Designing a minibinder against a MOSC domain-containing protein

The target is a MOSC domain-containing protein from Gammaproteobacteria.

Target sequence: MGKLEHIYLAKAKRQAVERVDTATLEAGKGLVGDRYHKLAETHLARELPVLENHVSLVEREALDKFLSAHGLAYDYGEFRRSIITSGIDLNALVGQHFRLGEAELFGVELCAPCAYLASIIHPAALPDLALSAGLRATVIGSGQIRPGDSIHGISPIARS

Starting binder sequence: QPLTPEEEAEDAQMYKDLEELEKLSGIDEMNEAYDKIIEGYSPSGKKRFGVPFAKLLEKYEADD

In silico complex, binder last:
Amino acid sequence: MGKLEHIYLAKAKRQAVERVDTATLEAGKGLVGDRYHKLAETHLARELPVLENHVSLVEREALDKFLSAHGLAYDYGEFRRSIITSGIDLNALVGQHFRLGEAELFGVELCAPCAYLASIIHPAALPDLALSAGLRATVIGSGQIRPGDSIHGISPIARS
Amino acid sequence: QPLTPEEEAEDAQMYKDLEELEKLSGIDEMNEAYDKIIEGYSPSGKKRFGVPFAKLLEKYEADD
């Protein structure tokens, strides 16, 4: 059974993320207070194509392995993912519905490390995190989340 | 379905407007300019414009 470790919000592009003790995931929009939630609202208000990538998740184990291998001591927020997990294989959630606390999500695609991440952390981030830089997801069902909440895959038939 | 000459002229203007939107330095500025620009477009033109504008917004917010 996977666990939610930490939650981070960013109000704008490249602003420092903030660790929070609780958050609301809103169906169709993402994390309340996060820049992607505002972007989803912009799309809806202007009748633009629906934004699918509402939140990002990353495994604490992948970050710990990377940091240890390179002798680095960054706060997890420096990797700029919304949700830090433990005890779950996020790559296996691509194309799957999953529960996170009270919310339901759908795994859209893997995150790729990028030049910005490599420039602020370490050039090895591009090759070393290529398949472990996280998961982008859509919020399907609203709910509150907090550190300690469970995360696990679900089937559409077993939703009730 | 082929575009009408009016729709083709709209699309030509759309690409110019997208270039100008891309030069702006913030999401709020982009949205404000878009709202003014789009008033001059037909209903079908607004739908066609919405696709590349949504991509521009997503690109601008991305930092990974």

Every structure and outcome here is a computed prediction, and none has been measured in an experiment.

Q: The starting binder is our first reference. Its terminal loop residue, D64, lies against target R81 and forms salt bridges with target R81 and R136. What does D to W at position 64 do to the interaction?

A: It is predicted to loosen it greatly, and the reference stays. No reliable binding arrangement emerges. A bulky, neutral ring is probably a poor replacement for a carboxylate among arginines.

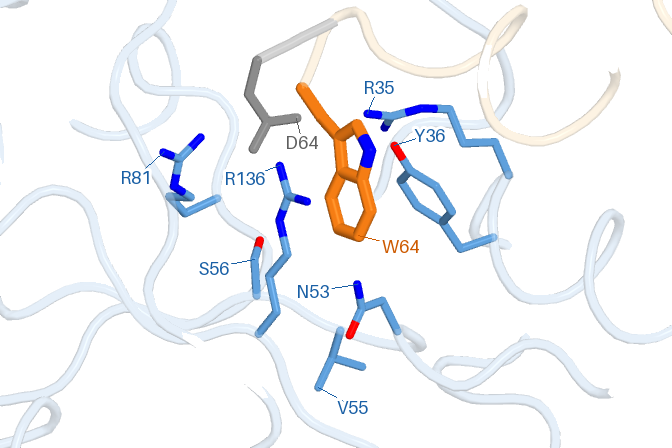
D to W at position 64, overlaid on the reference pose near target R81 and R136, with the old side chain gray, the new one orange and target residues blue. Only one of the repeated predictions is pictured each time, with dashes for its possible hydrogen bonds; the text follows the consensus of the predictions, so the two can differ.

Q: Binder E58, in helix 3, rests against target H43 and L51. True or false: E to F at position 58, with D to P at the salt-bridging position 64, would cost binding.

A: True, the predicted loss is large, and the variant cannot be placed with confidence. Removing the terminal acidic side chain may again matter, but either substitution could be responsible.

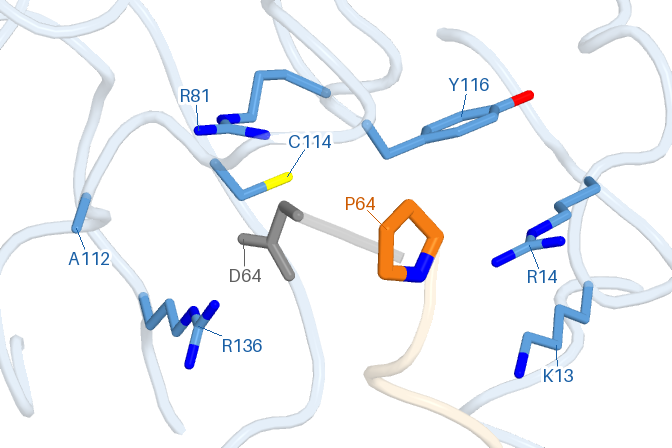
D to P at position 64, overlaid on the reference pose near target R14, R81 and R136.

Q: Binder L57, in helix 3, meets target L39. How does L to R at position 57 affect complex formation?

A: Complex formation is predicted to be strongly disfavoured, with no dependable pose. The likely cause is a charge placed where leucine made a hydrophobic contact with leucine.

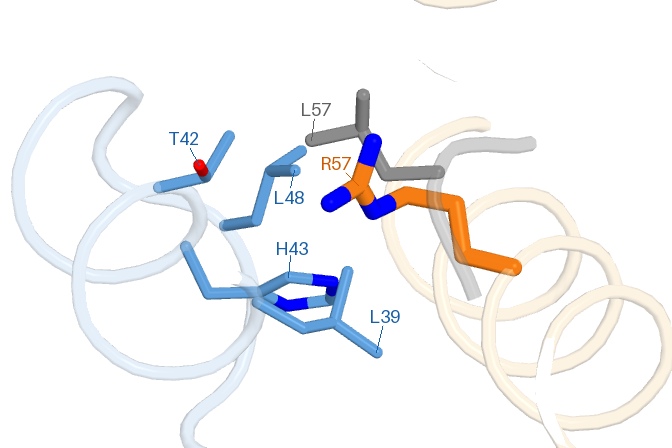
L to R at position 57, with target L39, T42, H43 and L48.

Q: Binder Y60, in helix 3, lies along target K13 and hydrogen-bonds to it through the backbone. Does Y to E at position 60, with D to S at the arginine-facing position 64, hurt or help?

A: It hurts predicted binding badly and leaves the binder's placement uncertain. Glutamate might seem suited to a lysine, but losing the ring, the charge at position 64, or both may outweigh that attraction.

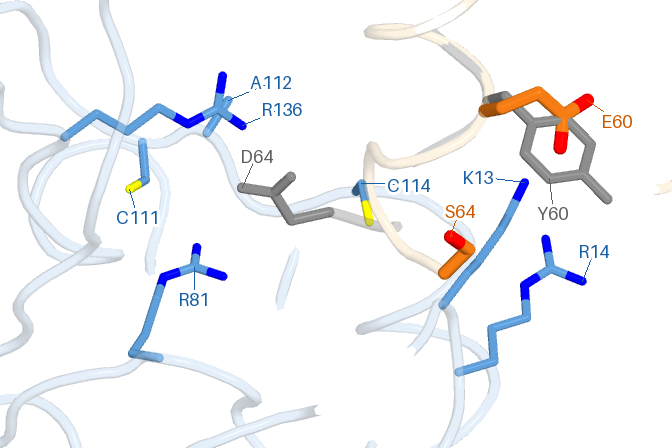
Y to E at position 60 and D to S at position 64, overlaid on the reference pose near target K13, R81 and R136.

Q: In helix 3, binder A62 only grazes target K13 and Y36, while binder D63 forms salt bridges with target R35 and R80 and touches Y116. What do A to Q at position 62 and D to S at position 63 do to the interaction?

A: They are predicted to tighten it, and this variant becomes the reference. Q62 settles against target Y36 and R136, and S63 hydrogen-bonds to target K13. Binder E58 trades contact with target H43 for a hydrogen bond to N53, while binder D64 meets target K13 and gives up its salt bridges to R81 and R136. The end of the binder seems to find a better fit, though neither substitution can be credited alone.

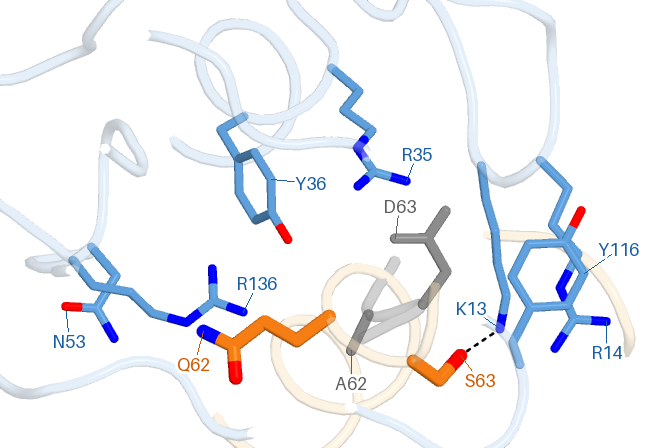
A to Q at position 62 and D to S at position 63, with target K13, R35, Y36 and R136.

Q: In helix 3, binder F53 touches target L48, and binder A54 touches target L48 and P49. True or false: F to N at position 53 with A to Y at position 54 would cost binding.

A: True, much of the predicted binding is lost, and no convincing complex forms. Asparagine may be too polar for this hydrophobic loop, tyrosine too large, or both.

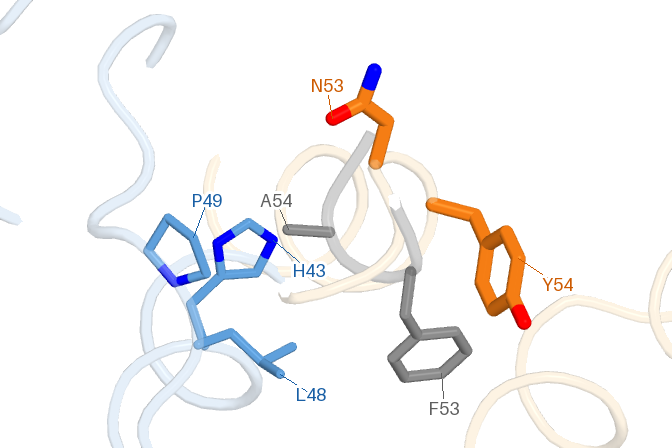
F to N at position 53 and A to Y at position 54, overlaid on the reference pose near target H43, L48 and P49.

Q: Binder E61, in helix 3, contacts target R35, Y36 and L39, with a salt bridge to R35 and a backbone hydrogen bond to Y36. What do you predict for complex formation after E to M at position 61?

A: It is predicted to be disfavoured. Methionine keeps the packing and backbone bond and also reaches target K13, but the salt bridge goes, as does the backbone bond from binder D64 to target R80. Charge appears to be worth more here than extra packing.

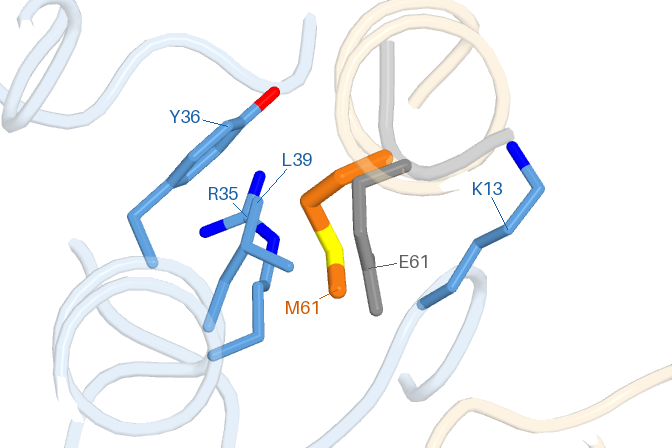
E to M at position 61, with target K13, R35, Y36 and L39.

Q: Binder D28, in helix 2, forms a salt bridge with target K38. Does D to S at position 28 hurt or help?

A: It hurts predicted binding severely, leaving no trustworthy pose. The lost charge or an effect on the binder's own helix could be responsible, but there are no new contacts to judge by.

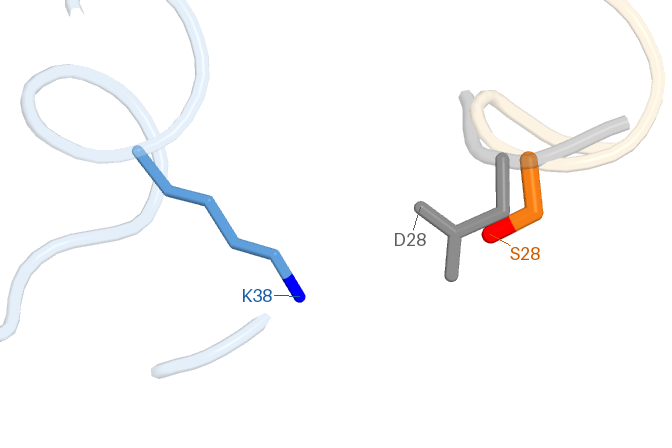
D to S at position 28, with target K38.

Q: Binder N31, in helix 2, leans on target R46. What does N to L at position 31 do to the interaction?

A: It tightens the modelled interaction, and this variant becomes the reference. L31 touches both T42 and R46 of the target, plausibly because leucine suits the threonine methyl group and the arginine's hydrocarbon stem. Binder A54 loses contact with target L48, and binder D28 loses its salt bridge to target K38, so that bridge seems dispensable in this setting.

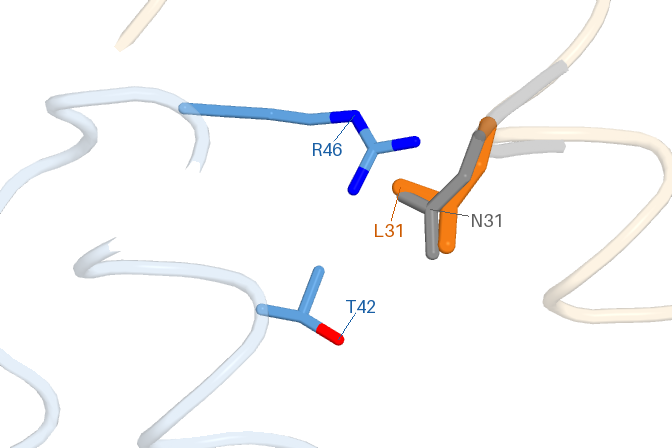
N to L at position 31, with target T42 and R46.

Q: Binder L31 now sits against target T42 and R46. True or false: L to M at position 31 would cost binding.

A: True, predicted binding falls. Methionine touches the same residues, and the bridge from binder D28 to target K38 even returns, so the contacts do not explain the result. Leucine's less flexible, branched shape may fit better.

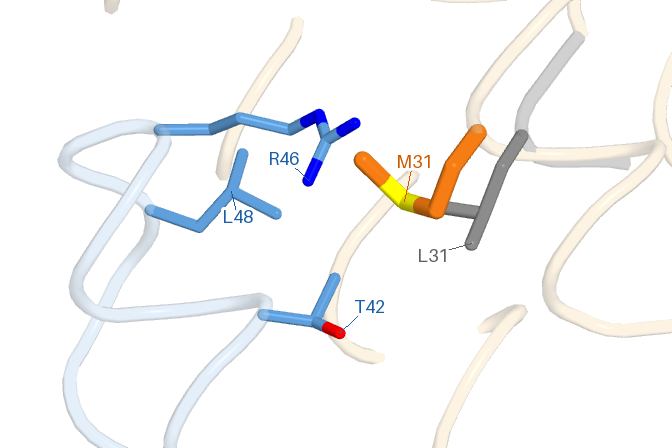
L to M at position 31, with target T42, R46 and L48.

Q: Binder E61 pairs with target R35, binder Q62 lies against target Y36 and R136, and both make backbone bonds to Y36. How does complex formation fare after E to K at position 61 and Q to N at position 62?

A: It is predicted to be heavily disfavoured. The binder adopts a different pose, in which K61 hydrogen-bonds to the backbone of target S119 and N62 finds no lasting partner. Repulsion between lysine and target R35 is a plausible cause, although the shorter side chain at position 62 may contribute.

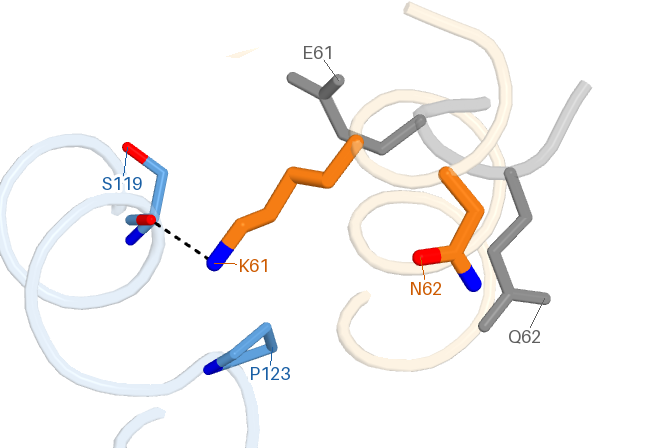
E to K at position 61 and Q to N at position 62, with the reference binder overlaid on the new pose near target S119 and P123.

Q: Binder Q62 contacts target Y36 and R136, and binder S63 hydrogen-bonds to target K13. Do Q to R at position 62 and S to D at position 63 hurt or help?

A: Neither, as predicted binding is about the same, and the reference stays. D63 forms salt bridges with target R35 and R80, plus hydrogen bonds to R14, Y36 and R80. R62 keeps the packing but brings its positive charge close to target R136. Meanwhile, binder E61 loses its bridge to target R35, and binder L57 and Y60 lose packing. The gains and losses apparently cancel.

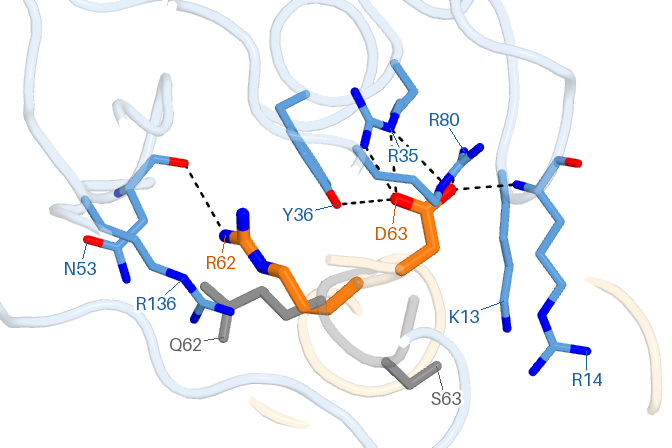
Q to R at position 62 and S to D at position 63, with target R14, R35, Y36, R80 and R136.

Q: Binder Y34, in helix 2, rests on target R46. What does Y to F at position 34 do to the interaction?

A: It is predicted to loosen it. F34 leaves target R46 and only brushes L48. Since just a hydroxyl is removed, that group probably helps hold the ring against the arginine.

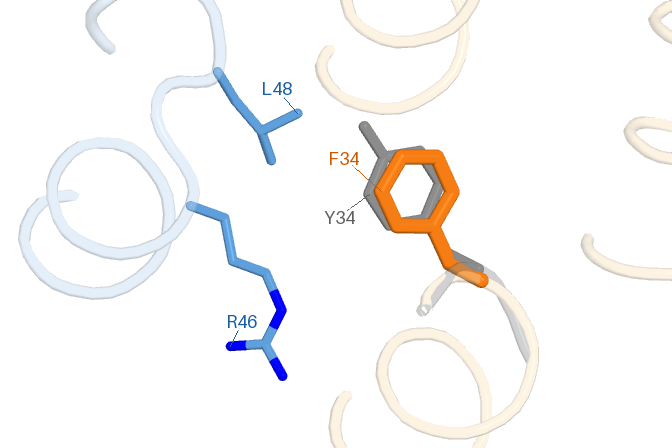
Y to F at position 34, with target R46 and L48.

Q: Binder S63 hydrogen-bonds to target K13. True or false: S to V at position 63 would cost binding.

A: True, the variant is expected to bind less well. V63 bonds to target K13 only through its backbone. Binder E58 and E61 lose their hydrogen bonds to target N53 and Y36, respectively, and binder Q62 parts from target R136. A branched, nonpolar side chain seems to unsettle this polar network.

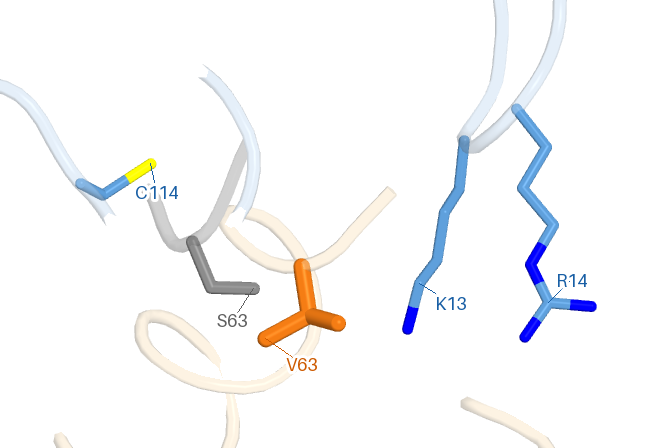
S to V at position 63, with target K13, R14 and C114.

Q: Binder D35, in helix 2, forms a salt bridge with target R46, and binder Y60 lies along target K13. What do you predict for complex formation after D to E at position 35 and Y to A at position 60?

A: It is predicted to be strongly disfavoured. E35 keeps the salt bridge, and A60 keeps the backbone bond to target K13 but not the packing. Binder Y34 also comes off target R46, and binder D64 loses its backbone bond to target R80. Lost aromatic packing is a likely reason, though each substitution's share is unknown.

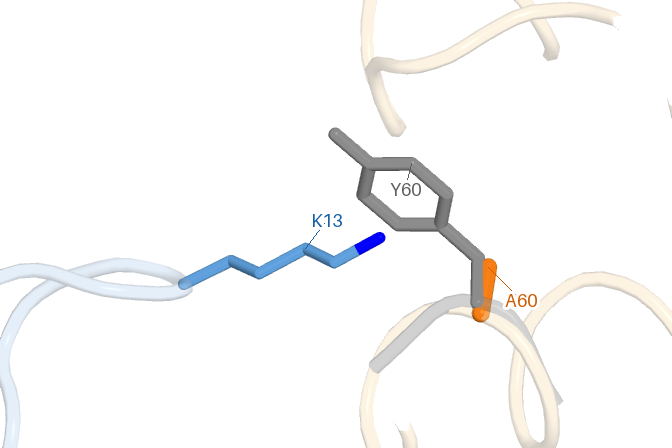
Y to A at position 60, with target K13.

Q: Binder Q62 touches target Y36 and R136, with a backbone bond to Y36. Does Q to L at position 62 hurt or help?

A: It hurts predicted binding. Leucine keeps the packing without the backbone bond, and binder D64 loses its packing against target R14 and its backbone bond to R80. Glutamine may position the end of the chain better in these polar surroundings.

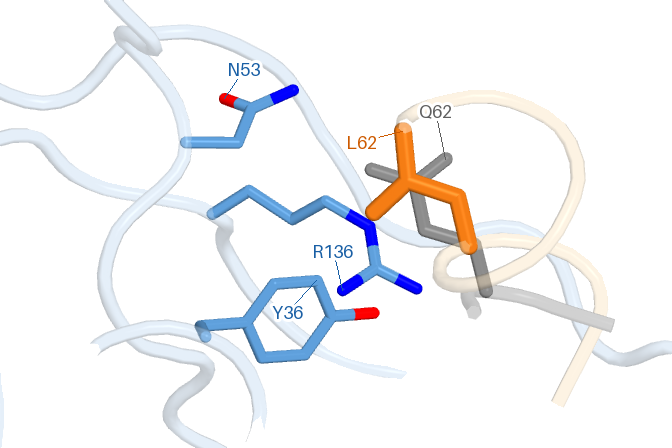
Q to L at position 62, with target Y36, N53 and R136.

Q: Binder L31 touches target T42 and R46, and binder Y34 also meets R46. What do L to P at position 31 and Y to F at position 34 do to the interaction?

A: They are predicted to loosen it greatly, and no reliable pose is found. F34 is already unfavourable alone, and proline probably adds to the damage by disrupting helix 2.

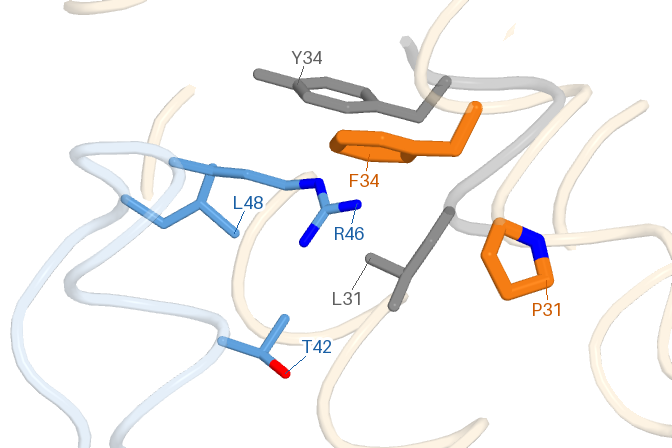
L to P at position 31 and Y to F at position 34, overlaid on the reference pose near target T42, R46 and L48.

The best design overall carries N to L at position 31, A to Q at position 62 and D to S at position 63. It is predicted to bind far better than the starting binder, and its interface is modelled with confidence.

Final binder sequence: QPLTPEEEAEDAQMYKDLEELEKLSGIDEMLEAYDKIIEGYSPSGKKRFGVPFAKLLEKYEQSD

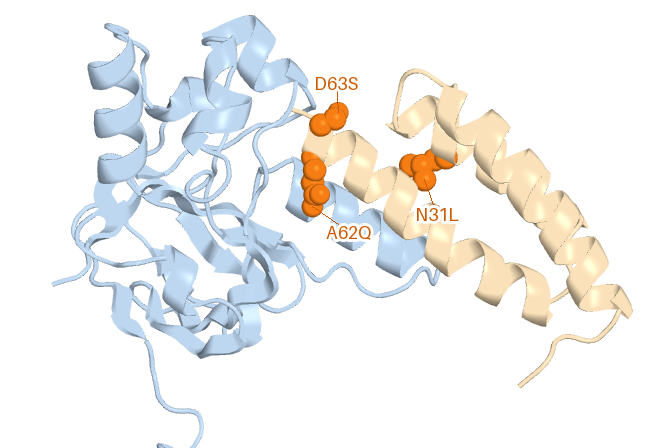
The final complex, with the target pale blue, the binder pale orange and the side chains that differ from the start as orange spheres.

On binder helix 2, the predictions favour surrounding target R46 with leucine at position 31, which also reaches target T42, tyrosine at 34 and an acid at 35. Aspartate at 28 is worth keeping, although its salt bridge is absent from the final complex. On helix 3, they favour nonpolar F53, A54 and L57 against target L48, P49 and L39, respectively, with binder E58 meeting target L51 and N53.

Towards the binder's end, the predictions favour tyrosine at 60 and a small polar residue at 63 beside target K13, glutamate at 61 for target R35, and glutamine at 62 against target Y36 and R136. Aspartate at 64 completes the fit, pairing with target R35 and R80. They argue against removing the acids at 61 and 64, putting charge or polarity into the hydrophobic patch, using nonpolar replacements at 62 or 63, and placing proline within helix 2.